# Changing a nanobody's loops against janus-A

The target is the sex-regulated protein janus-A from *Cherax quadricarinatus*, possibly a single domain of it. Its binding site spans helix, strand and loop residues.

Target sequence: MILLLYQLCYFPLLLVSHCWLCEPPRAMASLLGKVDDVDIDSGTFKYILIKVHHSPPEGTETSKFITRGYRSASFHSDVYDQVVPGIEKLGLDCECVGGGRIQHNPDTKTIEVYGYSQGYGKADHSITVGLLKAKYPDYNKITFSNDGY

Starting nanobody (VHH): QVQLQESGGGLVQAGGSLRLSCTTSGFTFGDREVSWFRQAPGEEREFVGAIDWSDGSTDYADSVKGRFTISRDNAKNTFYLQMNSLKTEDTAVYYCAKKKHRSTGYNVELYAYWGQGTQVTVSS

The predicted pose of the binder on its target:
């Protein structure tokens, strides 16, 4: 099939932005945008920081960080094993760039990020906190420590 | 199914060179990296080096930097470990290995797939 030829119908903001005959085909949503930035449980659990890569056959590679953590995981690898298949089905590549632990208390609206993964190493917790602050803008305290396990 | 098989081991005098091969099959979507490990008698497996085939970047253990080089041949699904300036301390069984999923770090626990190993013996 023909790669989509985008025909844009632009109107000034003072005019109705809709033109039924000229409305352009919508661009496909970014593949990276289909992956949630944050998916974590409540309570205390192991977490990983993942860099998700979109490497189109032609064009520039793009990427973003995501965080995942579940109470059900005994090891950091259990979290990763659970996450990878869903992301790879979208045609995206995963790279685990470290782990740690999260204490997430929704009752007090607090999150603490700390520790490391013996296998994957310590995640850059400042990245994780940035993602968490964007997801939970109403939380009272979202912080990290480079100490602990 | 993922398989790796090493070859090219043998006896070599100190100061000599040897090239190991790792033939691979069953690599799938998202597979980016092959690593070399070695194990001397009575010791744990030790990281030697790794190559990311997507961009060709390499990383090496300090004990082998400047002496060992990892490369690949995508057409043959084969990775190589070129070992130069060999020392008696390099005597070990050498393994190629692959992680289950891409990650940072080279802890042996991250590796789900291993070859059978090939013996390298460096005589004085």
């Amino acid at each position: 099939m023909i790669l989509l030829l985008y025909q844009l119908c632009y109107f000034p903001l003072l005019l109705v932005s809709h033109c039924w005959l000229c409305e352009p085909p919508r661009a496909m949503a970014s593949l990276l945008g289909k992956v949630d930035d944050v998916d974590i449980d409540s309570g205390t659990f192991k977490y990983i920081l993942i860099k998700v890569h979109h490497s189109p056959p032609e064009g520039t590679e793009t990427s973003k960080f995501i965080t995942r953590g579940y109470r059900s995981a005994s090891f950091h690898s259990d979290v990763y094993d659970q996450v990878v298949p869903g992301i790879e089905k979208l045609g995206l590549d995963c790279e685990c760039v470290g782990g740690g632990r999260i204490q997430h208390n929704p009752d007090t609206k607090t999150i603490e990020v700390y520790g490391y993964s013996q296998g994957y190493g310590k995640a850059d917790h400042s990245i994780t906190v940035g993602l968490l602050k964007a997801k939970y803008p109403d939380y009272n305290k979202i912080t990290f420590s480079n100490d602990g396990y | 199914q993922v398989q790796l098989q090493e070859s090219g081991g043998g006896l070599v005098q100190a100061g000599g060179s040897l090239r190991l091969s790792c033939t691979t099959s069953g690599f799938t979507f998202g597979d980016r990296e092959v690593s070399w490990f070695r194990q001397a008698p009575g010791e744990e497996r030790e990281f030697v080096g790794a190559i990311d085939w997507s961009d060709g970047s390499t990383d090496y253990a300090d004990s082998v930097k400047g002496r060992f080089t990892i490369s690949r041949d995508n057409a043959k699904n084969t990775f190589y470990l070129q070992m130069n300036s060999l020392k008696t301390e390099d005597t070990a069984v050498y393994y190629c290995a692959k992680k289950k999923h891409r990650s940072t770090g080279y802890n042996v626990e991250l590796y789900a797939y291993w070859g059978q190993g090939t013996q390298v013996t460096v005589s004085s």

Numbering is sequential along each chain, not by an antibody scheme. All structures and binding outcomes here are computed, and none comes from an experiment.

The target offers helical Y80, D81, V84 and E88, a strand from D93 to G98, and loops at G91–L92 and Q118–Y120. The nanobody starts with CDR3 residues between K100 and L110 lying across this surface, while R32 in CDR1 forms a salt bridge with target D93. Each candidate is made from, and compared with, the best design so far, called the template.

## G30Y

G30Y in CDR1 leaves computed binding about level. The glycine only grazes target D93, whereas tyrosine rests against target G91 and D93 and hydrogen-bonds to the G91 backbone. Binder R32 loses its salt bridge with D93, which may cancel the gain. The template stays.

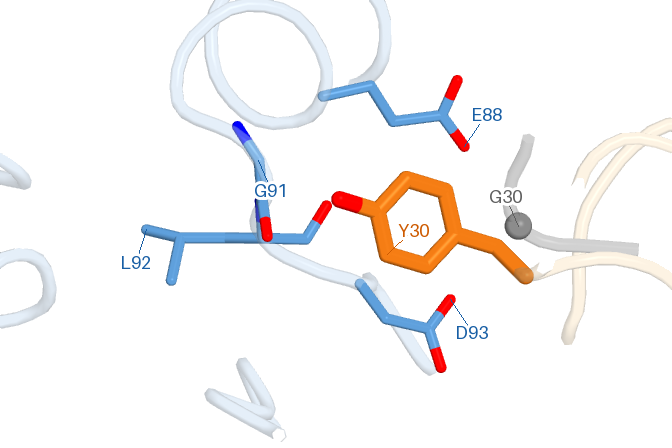
G30Y near target E88, G91, L92 and D93, with the old side chain gray, the new one orange and target residues blue. Here and below, any dashes link polar atoms that lie close in one sampled model; the text goes by what most predictions agree on, which may be fewer bonds.

## R102V and T104A

With R102V and T104A in CDR3, computed binding goes down sharply. In the template, both residues pair their backbones with target C96. R102 also forms a salt bridge with target E95, and T104 lies against target V97. The candidate cannot be placed reliably and is dropped. Lost charge and lost packing are both plausible causes.

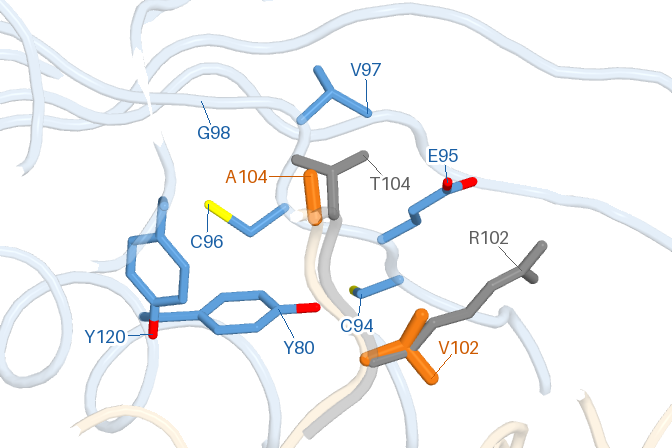
R102V and T104A beside target Y80, E95, C96, V97 and Y120.

## F29Y and R32K

The CDR1 pair F29Y and R32K is computed to be roughly neutral. F29 brushes target E88 and G91–D93, and tyrosine finds no stable contact. Lysine preserves the salt bridge from position 32 to target D93, so either positive side chain seems to serve. Neither change is kept.

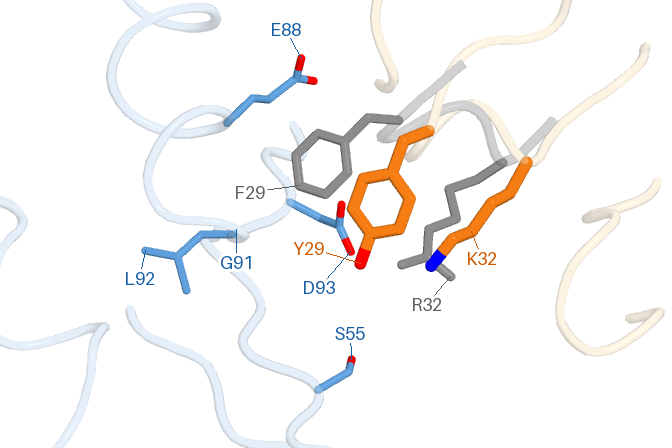
F29Y and R32K near target E88, G91, L92 and D93.

## F29H

F29H is about equal to the template by the score. Histidine makes no lasting contact, but the phenylalanine's contacts are so faint that there is probably little to lose. The starting design remains the template.

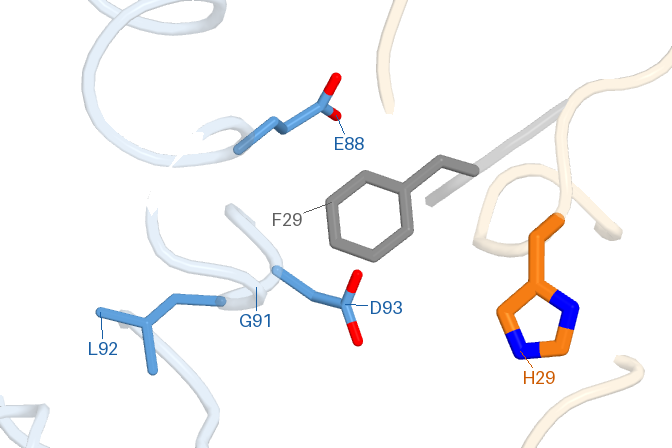
F29H with target E88, G91, L92 and D93.

## F29R and N107S

With F29R in CDR1 and N107S in CDR3, computed binding goes up. Arginine replaces a loosely engaged ring with a salt bridge to target D93 and a hydrogen bond to the target G91 backbone. N107 bonds to the backbone of target Q118 and sits against G119, while serine only skims them. The new charge pair is the likelier benefit, though neither change is tested alone. This candidate becomes the template.

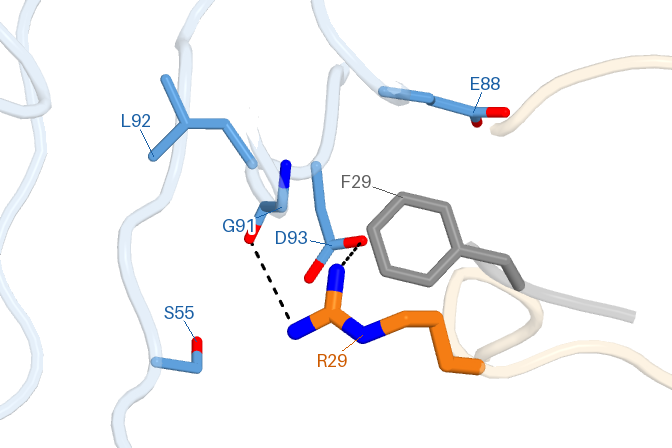
F29R near target E88, G91, L92 and D93.

## T104V and L110I

T104V and L110I in CDR3 make little difference to computed binding. Valine retains the backbone pairing with target C96 and the packing against V97 but, lacking a hydroxyl, loses the bond to the target Y120 backbone. Isoleucine covers target G119 and Y120 as leucine does, and binder S107 and E109 settle against G119. These small shifts may balance, and the template is unchanged.

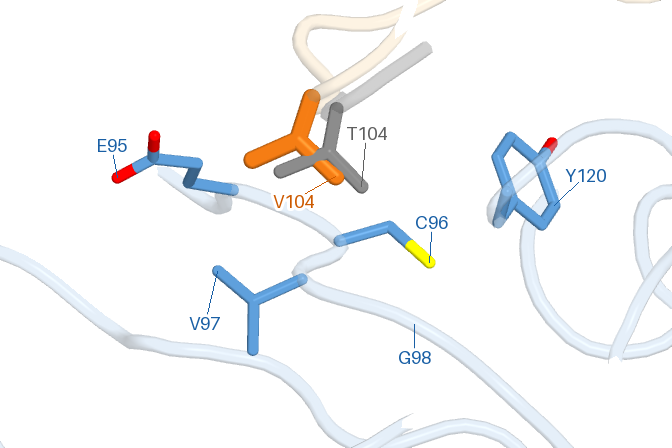
T104V beside target C96, V97, G98 and Y120.

## H101R and L110F

By the score, H101R with L110F in CDR3 roughly ties the template. Arginine keeps histidine's packing against target Y80 and V84 and replaces its hydrogen bond to D81 with a salt bridge. Phenylalanine meets target G119 and Y120, as leucine does. Both appear to fill existing roles, and neither is carried forward.

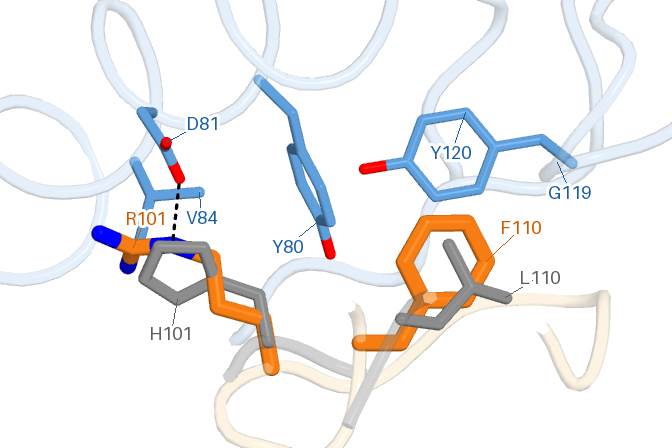
H101R and L110F with target Y80, D81, V84, G119 and Y120.

## G30R

G30R in CDR1 is computed to be favorable. Where glycine hardly reaches target D93, arginine lies against target E88 and D93, forms salt bridges with both and hydrogen-bonds to the E88 backbone. Tyrosine brings no gain here on the starting design, which suggests that this acidic patch rewards a long, positive side chain more than bulk alone. R30 joins the template.

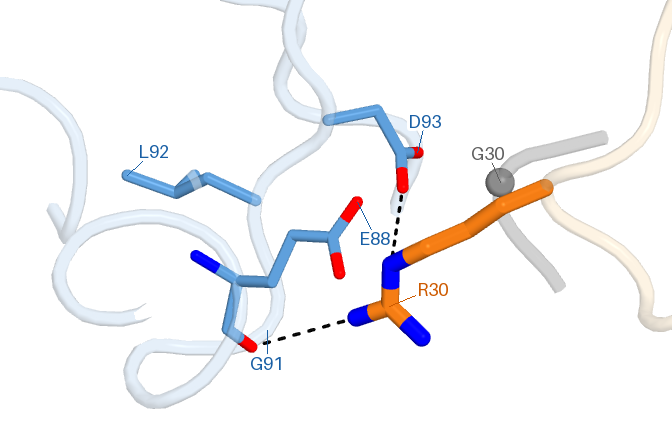
G30R beside target E88, G91, L92 and D93.

## R102L and S107G

The candidate carrying R102L and S107G in CDR3 is inferior by the score. Leucine keeps the backbone hydrogen bonds to target Y80 and C96 and still touches E95, but cannot pair with its charge. Binder R32 picks up a salt bridge with E95, apparently without making up the loss. Glycine at 107, like serine, makes only glancing contact, so position 102 is the likelier cause. Both changes are dropped.

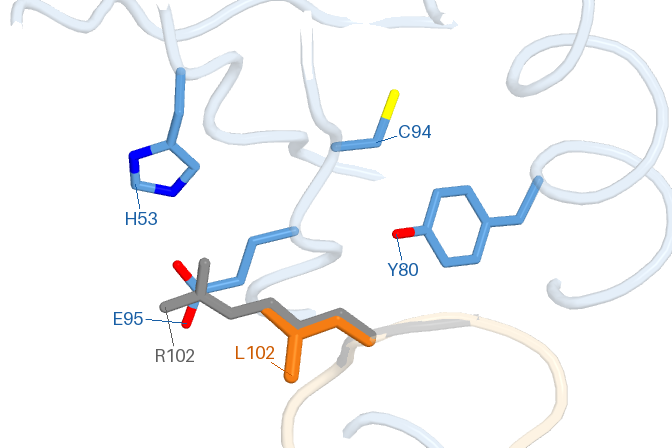
R102L among target H53, Y80, C94 and E95.

## R30F and L110Y

R30F in CDR1 with L110Y in CDR3 is computed to be strongly unfavorable. Phenylalanine spreads over target E88 and G91–D93 but gives up arginine's salt bridges and hydrogen bond. Tyrosine keeps the packing at 110 and adds a bond to the target G119 backbone. Binder R29, H101 and R102 also gain contacts, yet these probably cannot offset an uncharged ring replacing arginine against acidic side chains. The template stands.

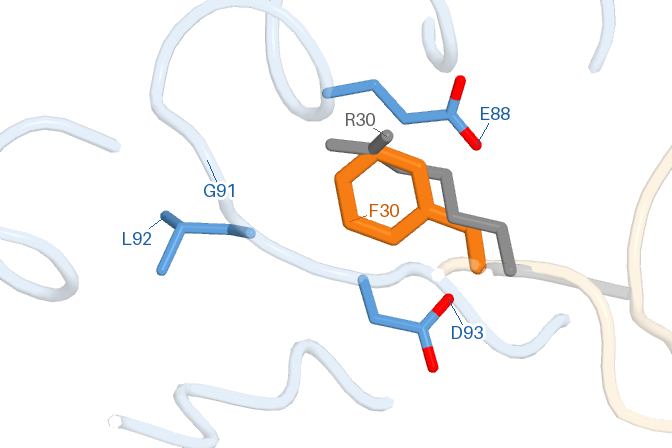
R30F beside target E88, G91, L92 and D93.

## T104V and L110I with R30 present

On the template that now carries R30, T104V with L110I is superior by the score. Valine again holds target C96 and V97 while losing the bond to Y120, and isoleucine again covers target G119 and Y120. This time binder E109 gains a hydrogen bond to the G119 backbone. That may help, though the contacts do not clearly explain why the same pair fares differently on this template. Both changes are kept.

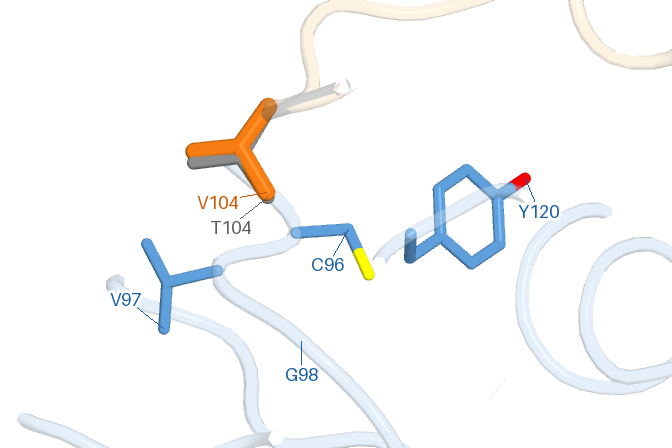
T104V with target C96, V97, G98 and Y120.

## V34T

After V34T in CDR1, computed binding goes down. Neither side chain has a stable target contact, although binder S107 loses a hydrogen bond that it makes to the target Q118 backbone in the current template. The effect is presumably indirect, perhaps because a polar group disturbs the packing that supports the loops. V34 stays.

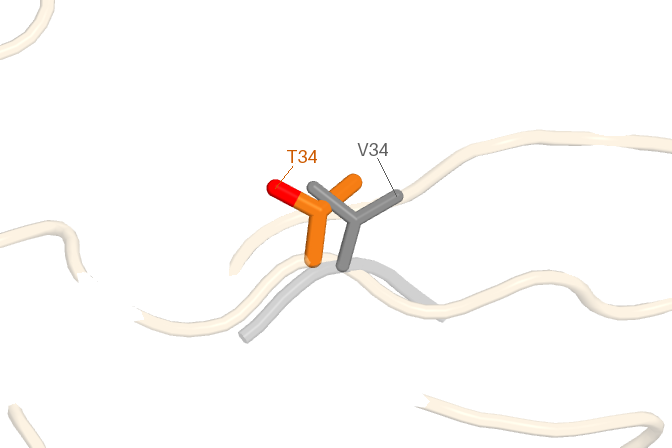
V34T, with no target residue close enough to be drawn.

## R29K

R29K in CDR1 is computed to be about neutral. Lysine loses the salt bridge with target D93 and finds no steady replacement. That bridge may be dispensable now that binder R30 also engages D93. The template keeps R29.

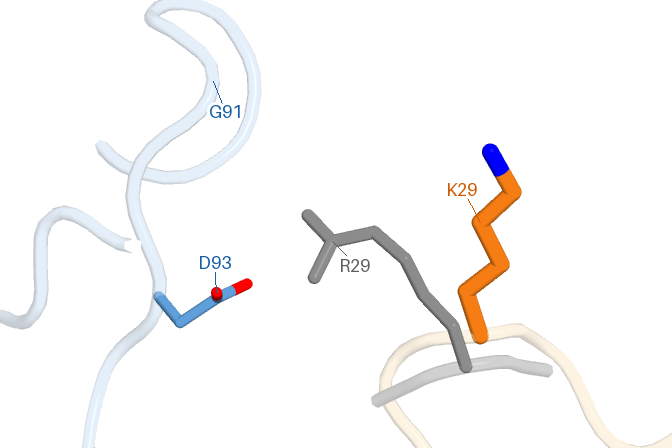
R29K near target G91 and D93.

## E109Q

Computed binding holds roughly steady with E109Q in CDR3. Glutamate touches target G119 and bonds to its backbone, while glutamine touches both Q118 and G119 and bonds to the Q118 backbone. Binder S107 gains a bond to the G119 backbone. The negative charge seems unnecessary, but the change is not adopted.

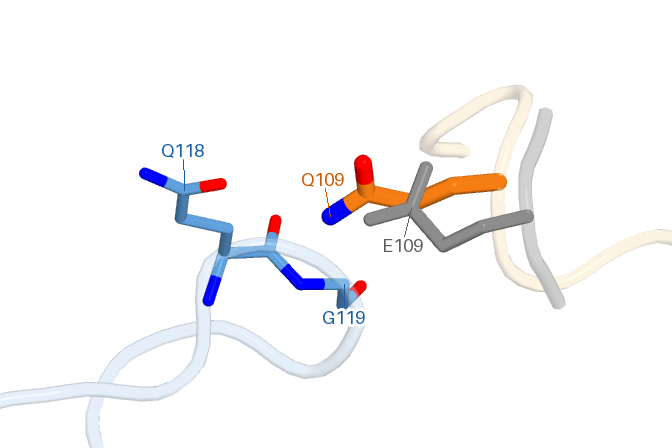
E109Q beside target Q118 and G119.

## S103W

S103W in CDR3 is far inferior by the score. Serine nestles against target C96 and Y120, between binder residues that pair with the target strand. With tryptophan, no dependable binding arrangement emerges, plausibly because the large ring does not fit. S103 stays.

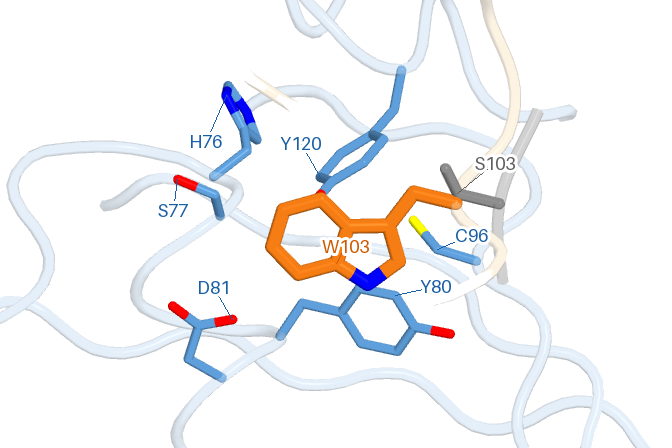
S103W laid onto the template's pose, near target Y80, D81, C96 and Y120.

## R102K and S107H

Together, R102K and S107H in CDR3 are computed to be unfavorable. Lysine keeps the backbone bonds and the packing at 102 but, despite its charge, loses the salt bridge with target E95, perhaps for lack of reach. Histidine trades serine's bond to target Q118 for packing against G119. In CDR1, R29 loses its bridge with target D93, and R30 its bridge and packing with target E88. The cost cannot be assigned to either change, and both are dropped.

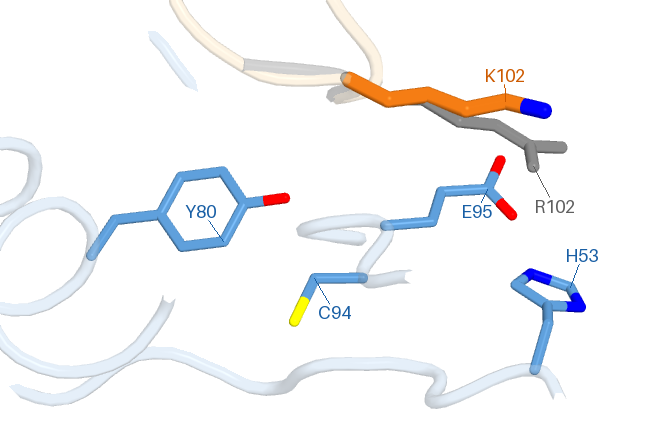
R102K among target H53, Y80, C94 and E95.

## S107G

S107G in CDR3 leaves computed binding essentially unchanged. Serine's bond to the target Q118 backbone gives way to a backbone pairing with target G119. Although the template differs, this tolerance supports R102L as the costly half of the earlier R102L and S107G pair. S107 is retained.

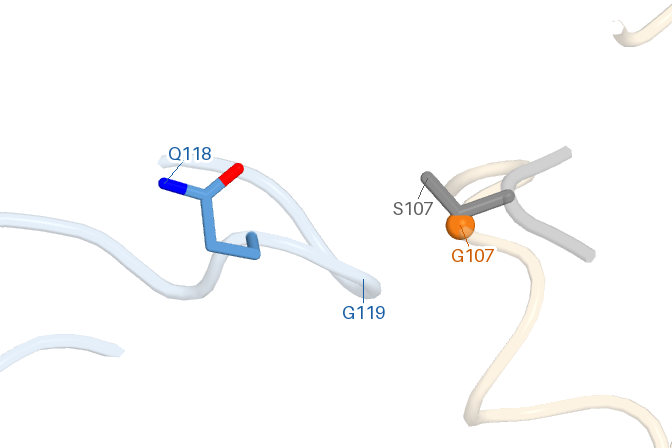
S107G beside target Q118 and G119.

## R30N and S103Y

With R30N in CDR1 and S103Y in CDR3, computed binding goes down steeply. The modelled complex is too uncertain for its contacts to be read. Asparagine lacks the charge that pairs with target E88 and D93, and tyrosine may crowd target C96 and Y120. Either or both could be responsible, and neither is kept.

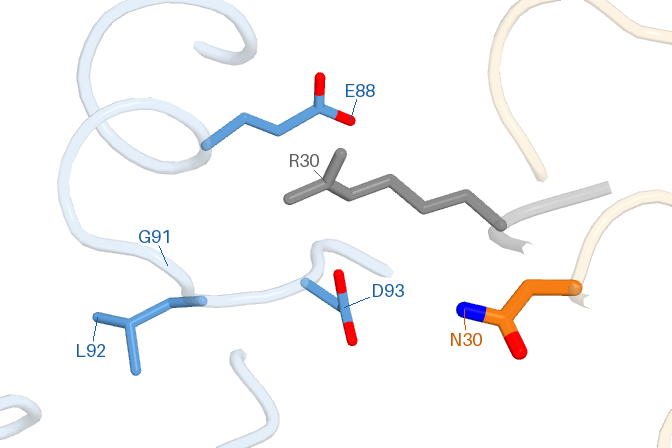
R30N laid onto the template's pose, near target E88, G91, L92 and D93.

## F29R, G30R, T104V, N107S and L110I together

The best design carries these five changes. It is far superior to the start by the score, and its interface is predicted with confidence.

Final sequence: QVQLQESGGGLVQAGGSLRLSCTTSGFTRRDREVSWFRQAPGEEREFVGAIDWSDGSTDYADSVKGRFTISRDNAKNTFYLQMNSLKTEDTAVYYCAKKKHRSVGYSVEIYAYWGQGTQVTVSS

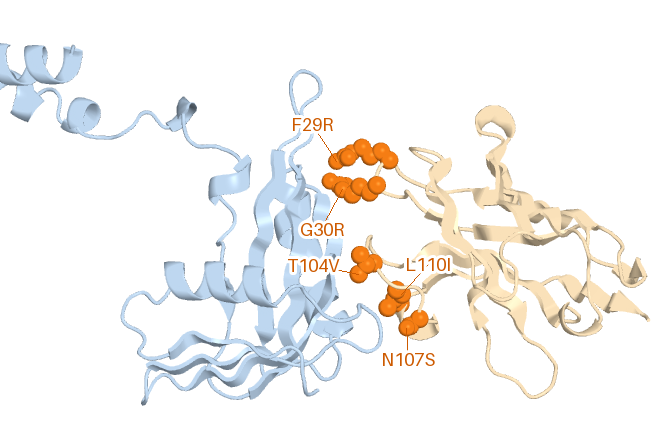
The whole final complex, with the target pale blue, the binder pale orange and side chains that differ from the start as orange spheres.

## What janus-A wants from a binder

The predictions favor a CDR3 whose backbone pairs with target C96 through positions 102 and 104. They prefer arginine at 102, the only residue tried there that forms a salt bridge with target E95, and a small serine at 103. Valine or threonine at 104 suits target V97. Nearby, binder K100 pairs with target D81, and histidine or arginine at 101 covers target Y80 and V84.

In CDR1, the predictions favor positive charge facing target E88 and D93, most clearly arginine at 30. With that present, position 29 accepts arginine or lysine. The target's Q118–Y120 loop is more permissive, accepting serine or glycine at binder position 107, glutamate or glutamine at 109, and leucine, isoleucine or phenylalanine at 110.

Predicted binding falls in candidates that replace R102, put a large aromatic ring at 103 or exchange R30 for an uncharged residue, though most of these changes come paired with another. The predictions also argue against threonine in place of V34, even though that position makes no stable contact with the target.